# Designing a helical minibinder against a thioredoxin-like protein

The target, a thioredoxin-like protein from Bilateria: MSLFLPKLSSKKDIDEAIKSVAEKVLVLRFGRDEDSVCLQIDEILSKTAHDLSNMASIYLVDVDSAPVYSRYFDISFIPSTVFFFNGQHMKVDYGSPDHTKFVGSFKSKQDFMDLIEVIYRGAMRGKLIVQSPIDPRNIPKYDLLYHDI

The starting binder, 64 residues long: DNDLLIRIWAQRIKTELIKFAEIMREIEESTDGKEREELIKYAKEFEKIIIRHKEKYKELLEEN

In silico complex, binder last:
């Protein structure tokens, strides 16, 4: 059910979104719509999109549709969510050394909304990396051996 | 073309190097042995990520 969130289906579409979304956090969820964890995060994304619309634009990306992005963001697990602001990649320190993406699903809608607010406020102040407001114990763990799984 | 990705990666590496330097200063200034050990562990893992990103950036440049 993708009628609630728009989708980007190519490198060209992703490039255009990065270039054109201004003064909002661009949220790109890489994954597959039928994946069980993607369904979990997509529910949170769709239920919060309206309330966040002044701070964020949220898009779903099929991980197989833009292999250049999957390769260069090391998308080894789905879902992986990447953030941009005014054409700049927004990094987030979740308490682990990979600041380039959020892997997995959020525990709650509030965790996602808090994260977007911190990214947005940091970006408006010119920051390119921010500290996650989410309790580190609630951050999904994955193998950090930096490899293709 | 990959011009956007090249710009994004260049800025990522610059940002990560600045943060790495901040962590190294925190290690130098730390007086608590346990806190210092945790910072060193974090810094080592972060350095591996930075090295990986430099390699990806080189690959990206070579493909253009």

The binder lays two helices across the target. The site runs from a helical region bearing Tyr69, Tyr72 and Phe73, across strand residues such as Lys91 and Asp93, to a loop carrying Pro97 and His99.

All structures and effects on binding here are computed, not measured. Each candidate makes one substitution in the working design, the best binder so far.

## The binder's tip and the target's Pro97 loop

The first candidate changes asparagine 2 to arginine, in the binder's opening loop, where the asparagine only grazes target Lys11 and Val68. It ranks far lower and is dropped. No reliable bound structure emerges, so repulsion between the arginine and Lys11 is only a possibility.

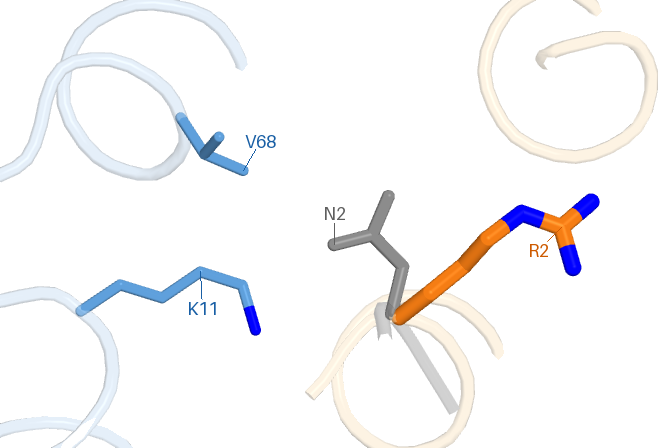
Asparagine 2 (gray) to arginine (orange), overlaid on the earlier design's pose, with target Lys11 and Val68 in blue. In every panel, a dashed line is a polar contact in that particular model; only those that persist from model to model count as bonds in the text.

On helix 2, glutamate 45 to valine replaces a side chain that rests against target Pro97. Binding is predicted to weaken, and the glutamate stays. The variant's placement is uncertain, though valine's poorer fit to helices may contribute.

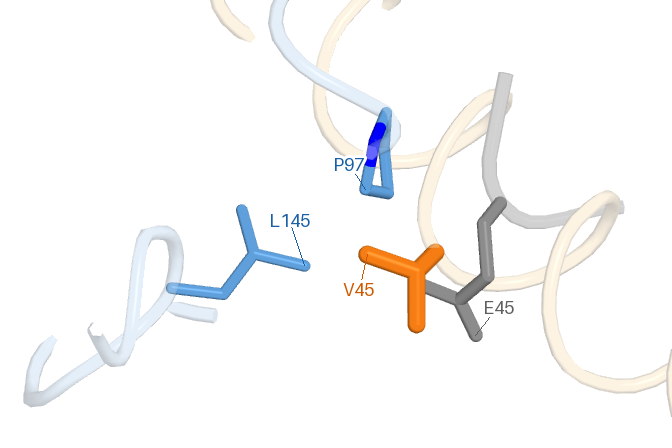
Glutamate 45 to valine, with target Pro97 and Leu145.

Lysine 19 to tyrosine alters a helix 1 residue that forms a salt bridge with target Asp93 and lies against His99 and Ile129. This candidate ranks far higher and becomes the working design. The tyrosine keeps those neighbors, and both hydrogen-bonds to Asp93 and packs against it. Its rigid ring probably offers more packing surface while its hydroxyl still satisfies the carboxylate.

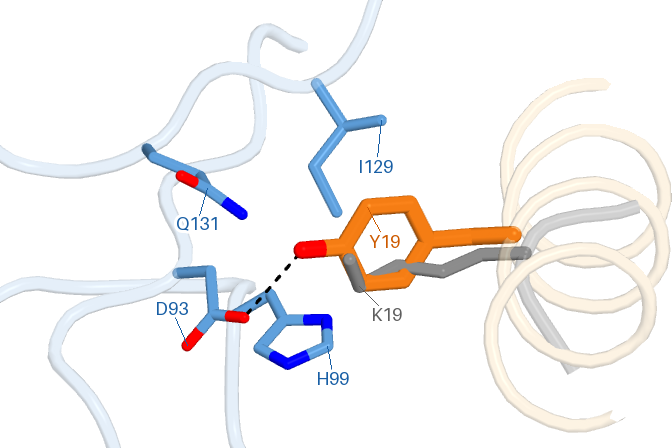
Lysine 19 to tyrosine, with target Asp93, His99, Ile129 and Gln131.

Isoleucine 49 to valine trims a helix 2 side chain touching target Pro97. The ranking hardly moves, so isoleucine remains. Valine still reaches the proline, which may be all that is needed, and binder Ile8 picks up target His89.

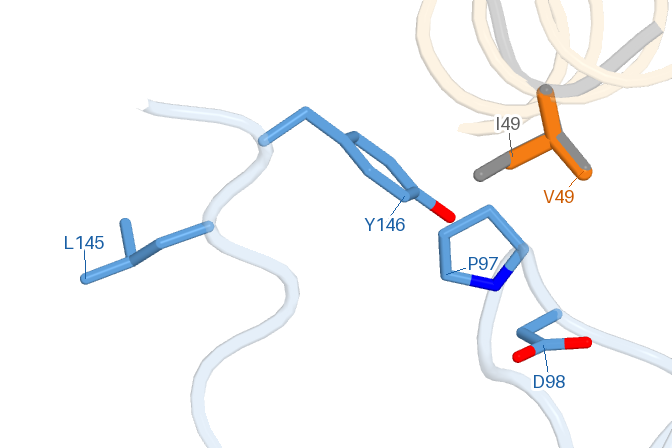
Isoleucine 49 to valine, with target Pro97, Asp98, Leu145 and Tyr146.

## The packing faces of the two helices

Near the start of helix 1, leucine 5 to tyrosine enlarges a residue that sits against target Val68 and Tyr69. The candidate ranks far worse and is set aside. The tyrosine hydrogen-bonds to target Asp15 and Tyr69 and reaches Ile18, Tyr72 and Phe73, but binder Asp1 and Lys56 lose hydrogen bonds to the target. The ring may shift the binder's seating, so added contacts need not mean a better fit.

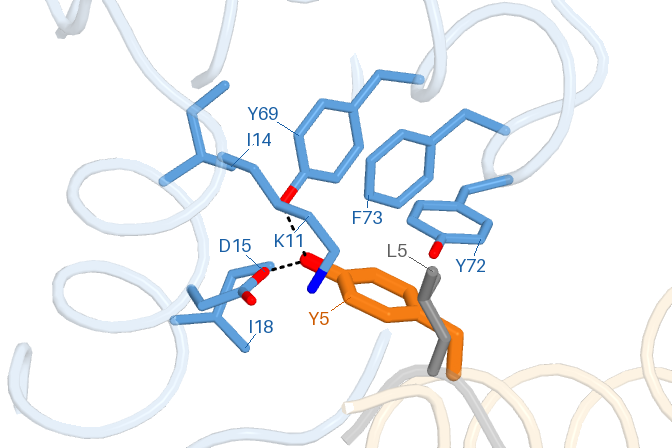
Leucine 5 to tyrosine, with target residues including Asp15, Ile18, Tyr69, Tyr72 and Phe73.

Phenylalanine 46 to methionine exchanges the helix 2 ring lying on target Pro97 and His99. Predicted binding weakens sharply, and phenylalanine is retained. Methionine touches the same residues, while binder Lys56 and Glu59 lose their links to target Arg71. A flat ring plausibly supports proline and histidine better than a flexible chain does.

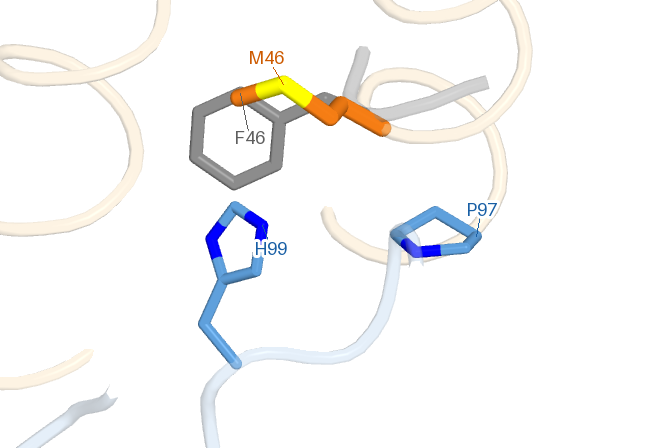
Phenylalanine 46 to methionine, with target Pro97 and His99.

One turn away, tyrosine 42 to aspartate replaces a residue that hydrogen-bonds to target Asp93 and His99 and leans on Ser96 and Pro97. It ranks far lower, leaving the working design unchanged. There is no dependable pose to inspect, but aspartate is probably too short for those bonds and would bring negative charge toward Asp93.

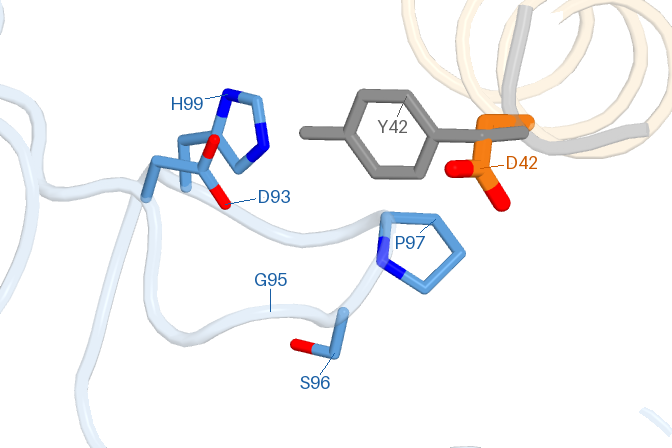
Tyrosine 42 to aspartate, with target Asp93, Gly95, Ser96, Pro97 and His99.

In helix 1, threonine 15 to tyrosine changes a side chain in contact with target Lys91, Leu128 and Ile129. The result ranks far worse, and threonine stays. Only the Leu128 contact survives at this position, although binder Tyr19 gains a hydrogen bond to target Gln131. The ring seems too large for the space.

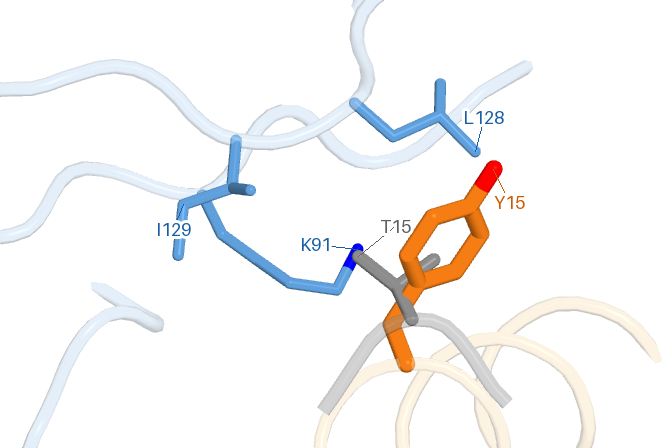
Threonine 15 to tyrosine, with target Lys91, Leu128 and Ile129.

## Helix 1 between the target's aromatic patch and strands

Tryptophan 9 to phenylalanine shrinks the ring that meets target Tyr72. This candidate ranks higher and is carried forward. Phenylalanine still meets Tyr72, and nearby contacts rearrange, with binder Ile8 trading target Phe84 for His89. A smaller side chain may settle more easily, but the contacts give no clear explanation.

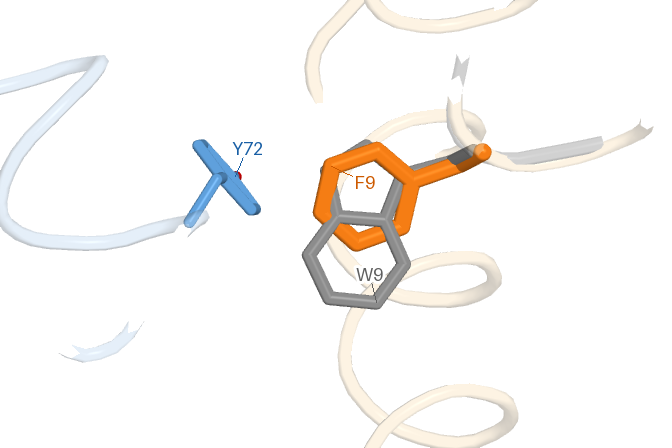
Tryptophan 9 to phenylalanine, with target Tyr72.

Arginine 12 to isoleucine replaces a residue that hydrogen-bonds to the backbone of target Tyr72 and touches Thr100. Binding is predicted to strengthen, and the substitution joins the working design. Isoleucine nestles among target Phe73, His89 and Thr100. Binder Ile8 regains target Phe84, binder Phe9 reaches Phe73, and binder Gln11 bonds to the His89 backbone. This partly aromatic patch likely suits a compact hydrophobic group better than a long charged one.

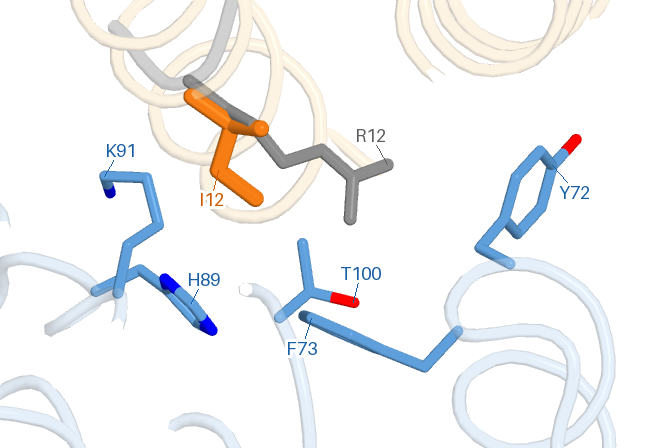
Arginine 12 to isoleucine, with target Tyr72, Phe73, His89, Lys91 and Thr100.

Threonine 15 to isoleucine revisits the position beside target Lys91, Leu128 and Ile129. It ranks about level and is not adopted. Isoleucine preserves all those contacts, as tyrosine did not, suggesting that compact shape matters more here than the hydroxyl.

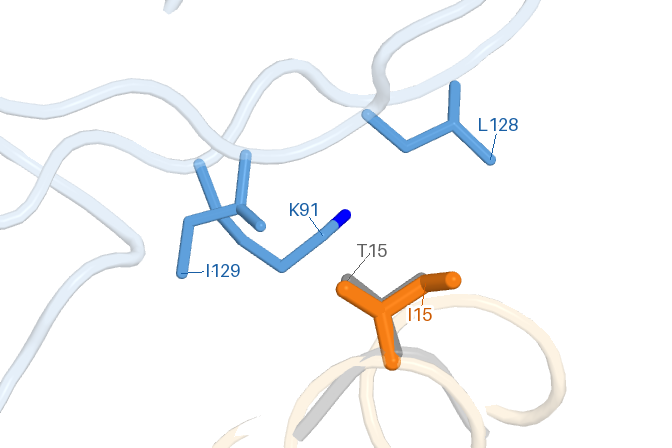
Threonine 15 to isoleucine, with target Lys91, Leu128 and Ile129.

Phenylalanine 9 to isoleucine removes the ring now touching target Tyr72 and Phe73. Predicted binding is essentially unchanged, so phenylalanine remains. Isoleucine holds only Phe73, while binder Leu5 comes to touch both target rings. That neighbor may compensate, making an aromatic residue optional here.

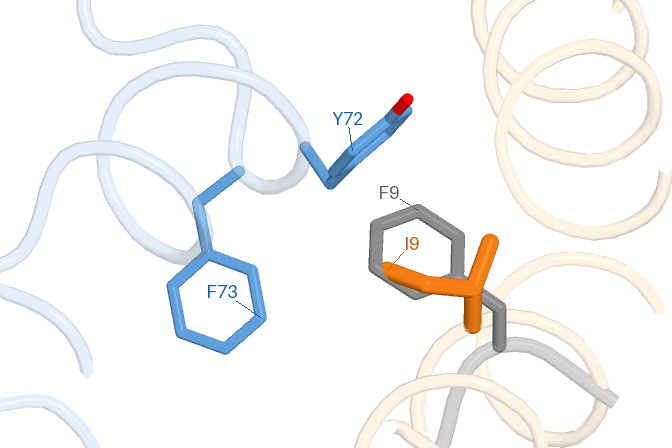
Phenylalanine 9 to isoleucine, with target Tyr72 and Phe73.

## Polar contacts and the target's C-terminal loop

On helix 2, arginine 52 to leucine replaces a residue that forms a salt bridge with target Asp74 and lies against Tyr146. The candidate ranks about the same, and arginine is kept. Leucine only brushes those residues, which suggests that the salt bridge brings little net benefit.

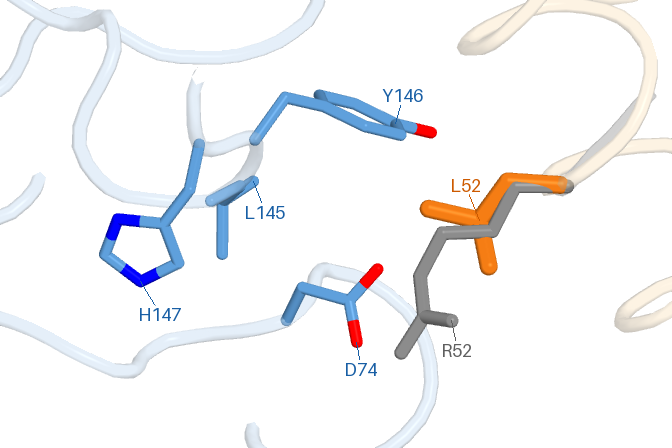
Arginine 52 to leucine, with target Asp74, Leu145, Tyr146 and His147.

Aspartate 1 to glutamate lengthens the binder's first residue, whose backbone hydrogen-bonds to target Lys11. The ranking holds steady, and aspartate stays. The bond persists, as expected of one that does not use the side chain.

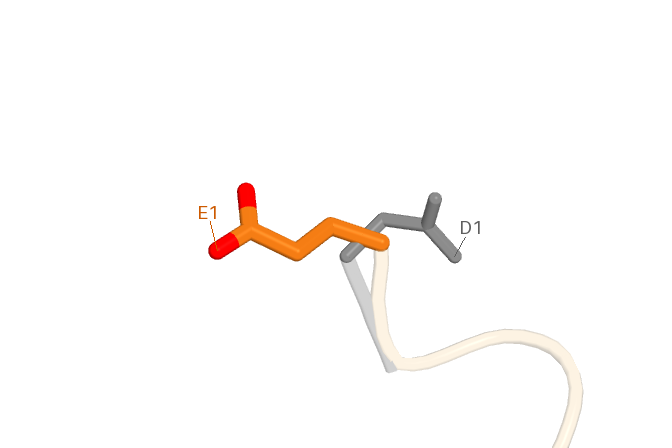
Aspartate 1 to glutamate, with no target residue near enough to be drawn.

Glutamine 11 to serine shortens a helix 1 residue that hydrogen-bonds to target Lys91 and the His89 backbone and touches Leu128. It ranks alongside the working design without replacing it. Serine merely skims target Gln88 and Leu128, so those bonds appear dispensable.

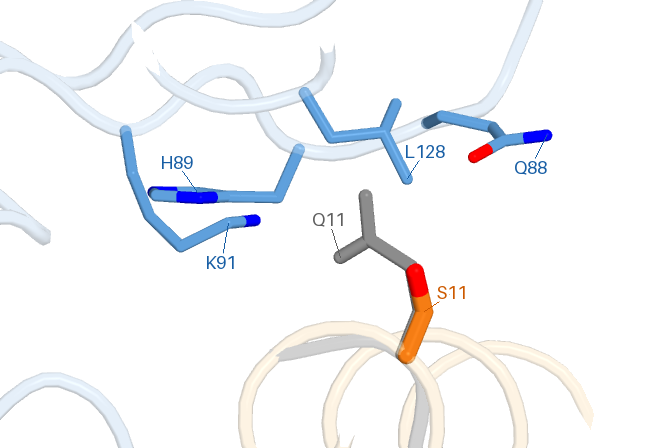
Glutamine 11 to serine, with target Gln88, His89, Lys91 and Leu128.

Glutamine 11 to glutamate puts a charge in place of the same hydrogen-bonding amide. Little changes in predicted binding, and glutamine remains. Glutamate rests on target Leu128 without the hydrogen bonds, perhaps at little cost because water can satisfy these groups instead.

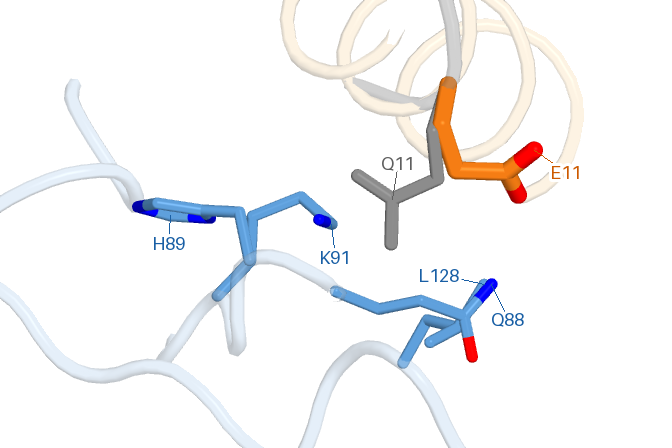
Glutamine 11 to glutamate, with target Gln88, His89, Lys91 and Leu128.

Isoleucine 49 to valine returns in the current working design, where the isoleucine touches target Pro97, Asp98, Leu144 and Tyr146. Again the ranking is similar, and isoleucine is retained. Valine keeps Pro97 and Asp98, implying that the reach to Leu144 and Tyr146 adds little.

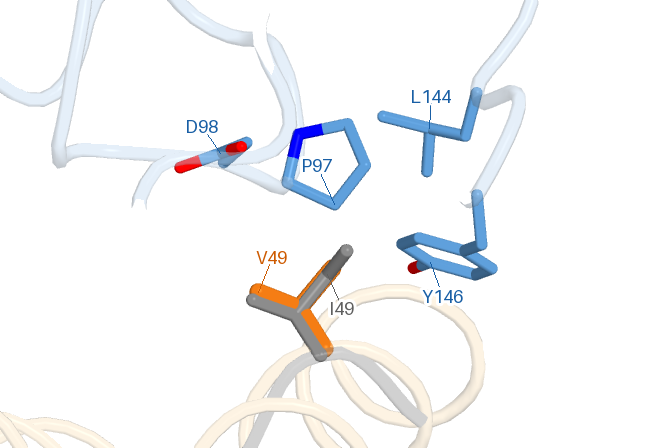
Isoleucine 49 to valine, with target Pro97, Asp98, Leu144 and Tyr146.

Arginine 52 to asparagine swaps the partner of target Asp74 and Tyr146 for a short, neutral amide. The candidate ranks roughly even and is not taken up. Asparagine hydrogen-bonds to Asp74 and loses Tyr146. Since leucine fares similarly without that bond, the position seems broadly tolerant.

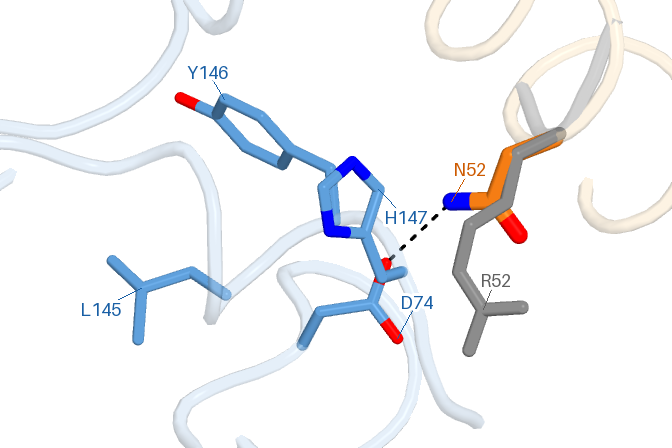
Arginine 52 to asparagine, with target Asp74, Leu145, Tyr146 and His147.

At the end of helix 2, glutamate 63 to alanine cuts back a residue that forms a salt bridge with target Arg71 and a hydrogen bond with Tyr72. Predicted binding stays about where it was, and glutamate is kept. Alanine makes no lasting target contact, so these interactions probably contribute little.

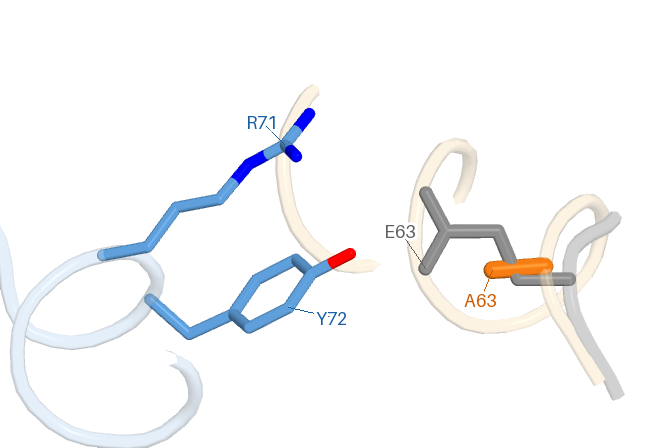
Glutamate 63 to alanine, with target Arg71 and Tyr72.

## The interface as a whole

The best design combines lysine 19 to tyrosine, tryptophan 9 to phenylalanine and arginine 12 to isoleucine. It ranks far higher than the start, and its interface is predicted with confidence.

Its sequence: DNDLLIRIFAQIIKTELIYFAEIMREIEESTDGKEREELIKYAKEFEKIIIRHKEKYKELLEEN

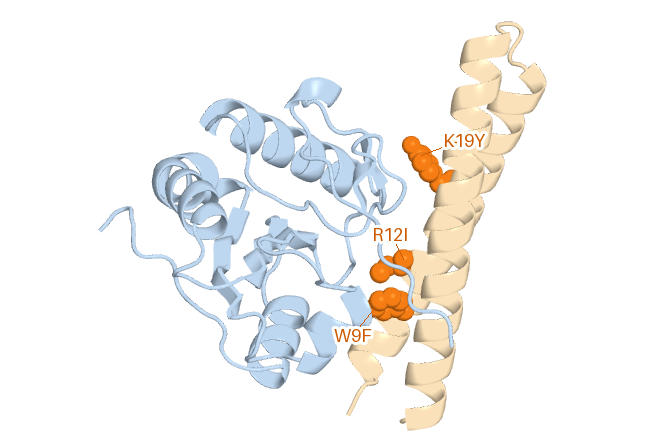
The final complex, with the target pale blue, the binder pale orange and the side chains that differ from the start as orange spheres.

The predictions favor aromatic residues around target Asp93, Pro97 and His99: tyrosines at binder positions 19 and 42, which both pack and hydrogen-bond, and phenylalanine at 46. Facing the target's Tyr69, Tyr72 and Phe73, they favor medium-sized hydrophobic residues: leucine at 5, phenylalanine or isoleucine at 9, and isoleucine at 12. Position 15 suits a compact threonine or isoleucine.

Binder positions 1, 11, 49, 52 and 63 tolerate the single substitutions tried, even some that remove a salt bridge or hydrogen bond. The predictions argue against tyrosine at 5 or 15, arginine at 2, valine at 45, and giving up the rings at 42 and 46.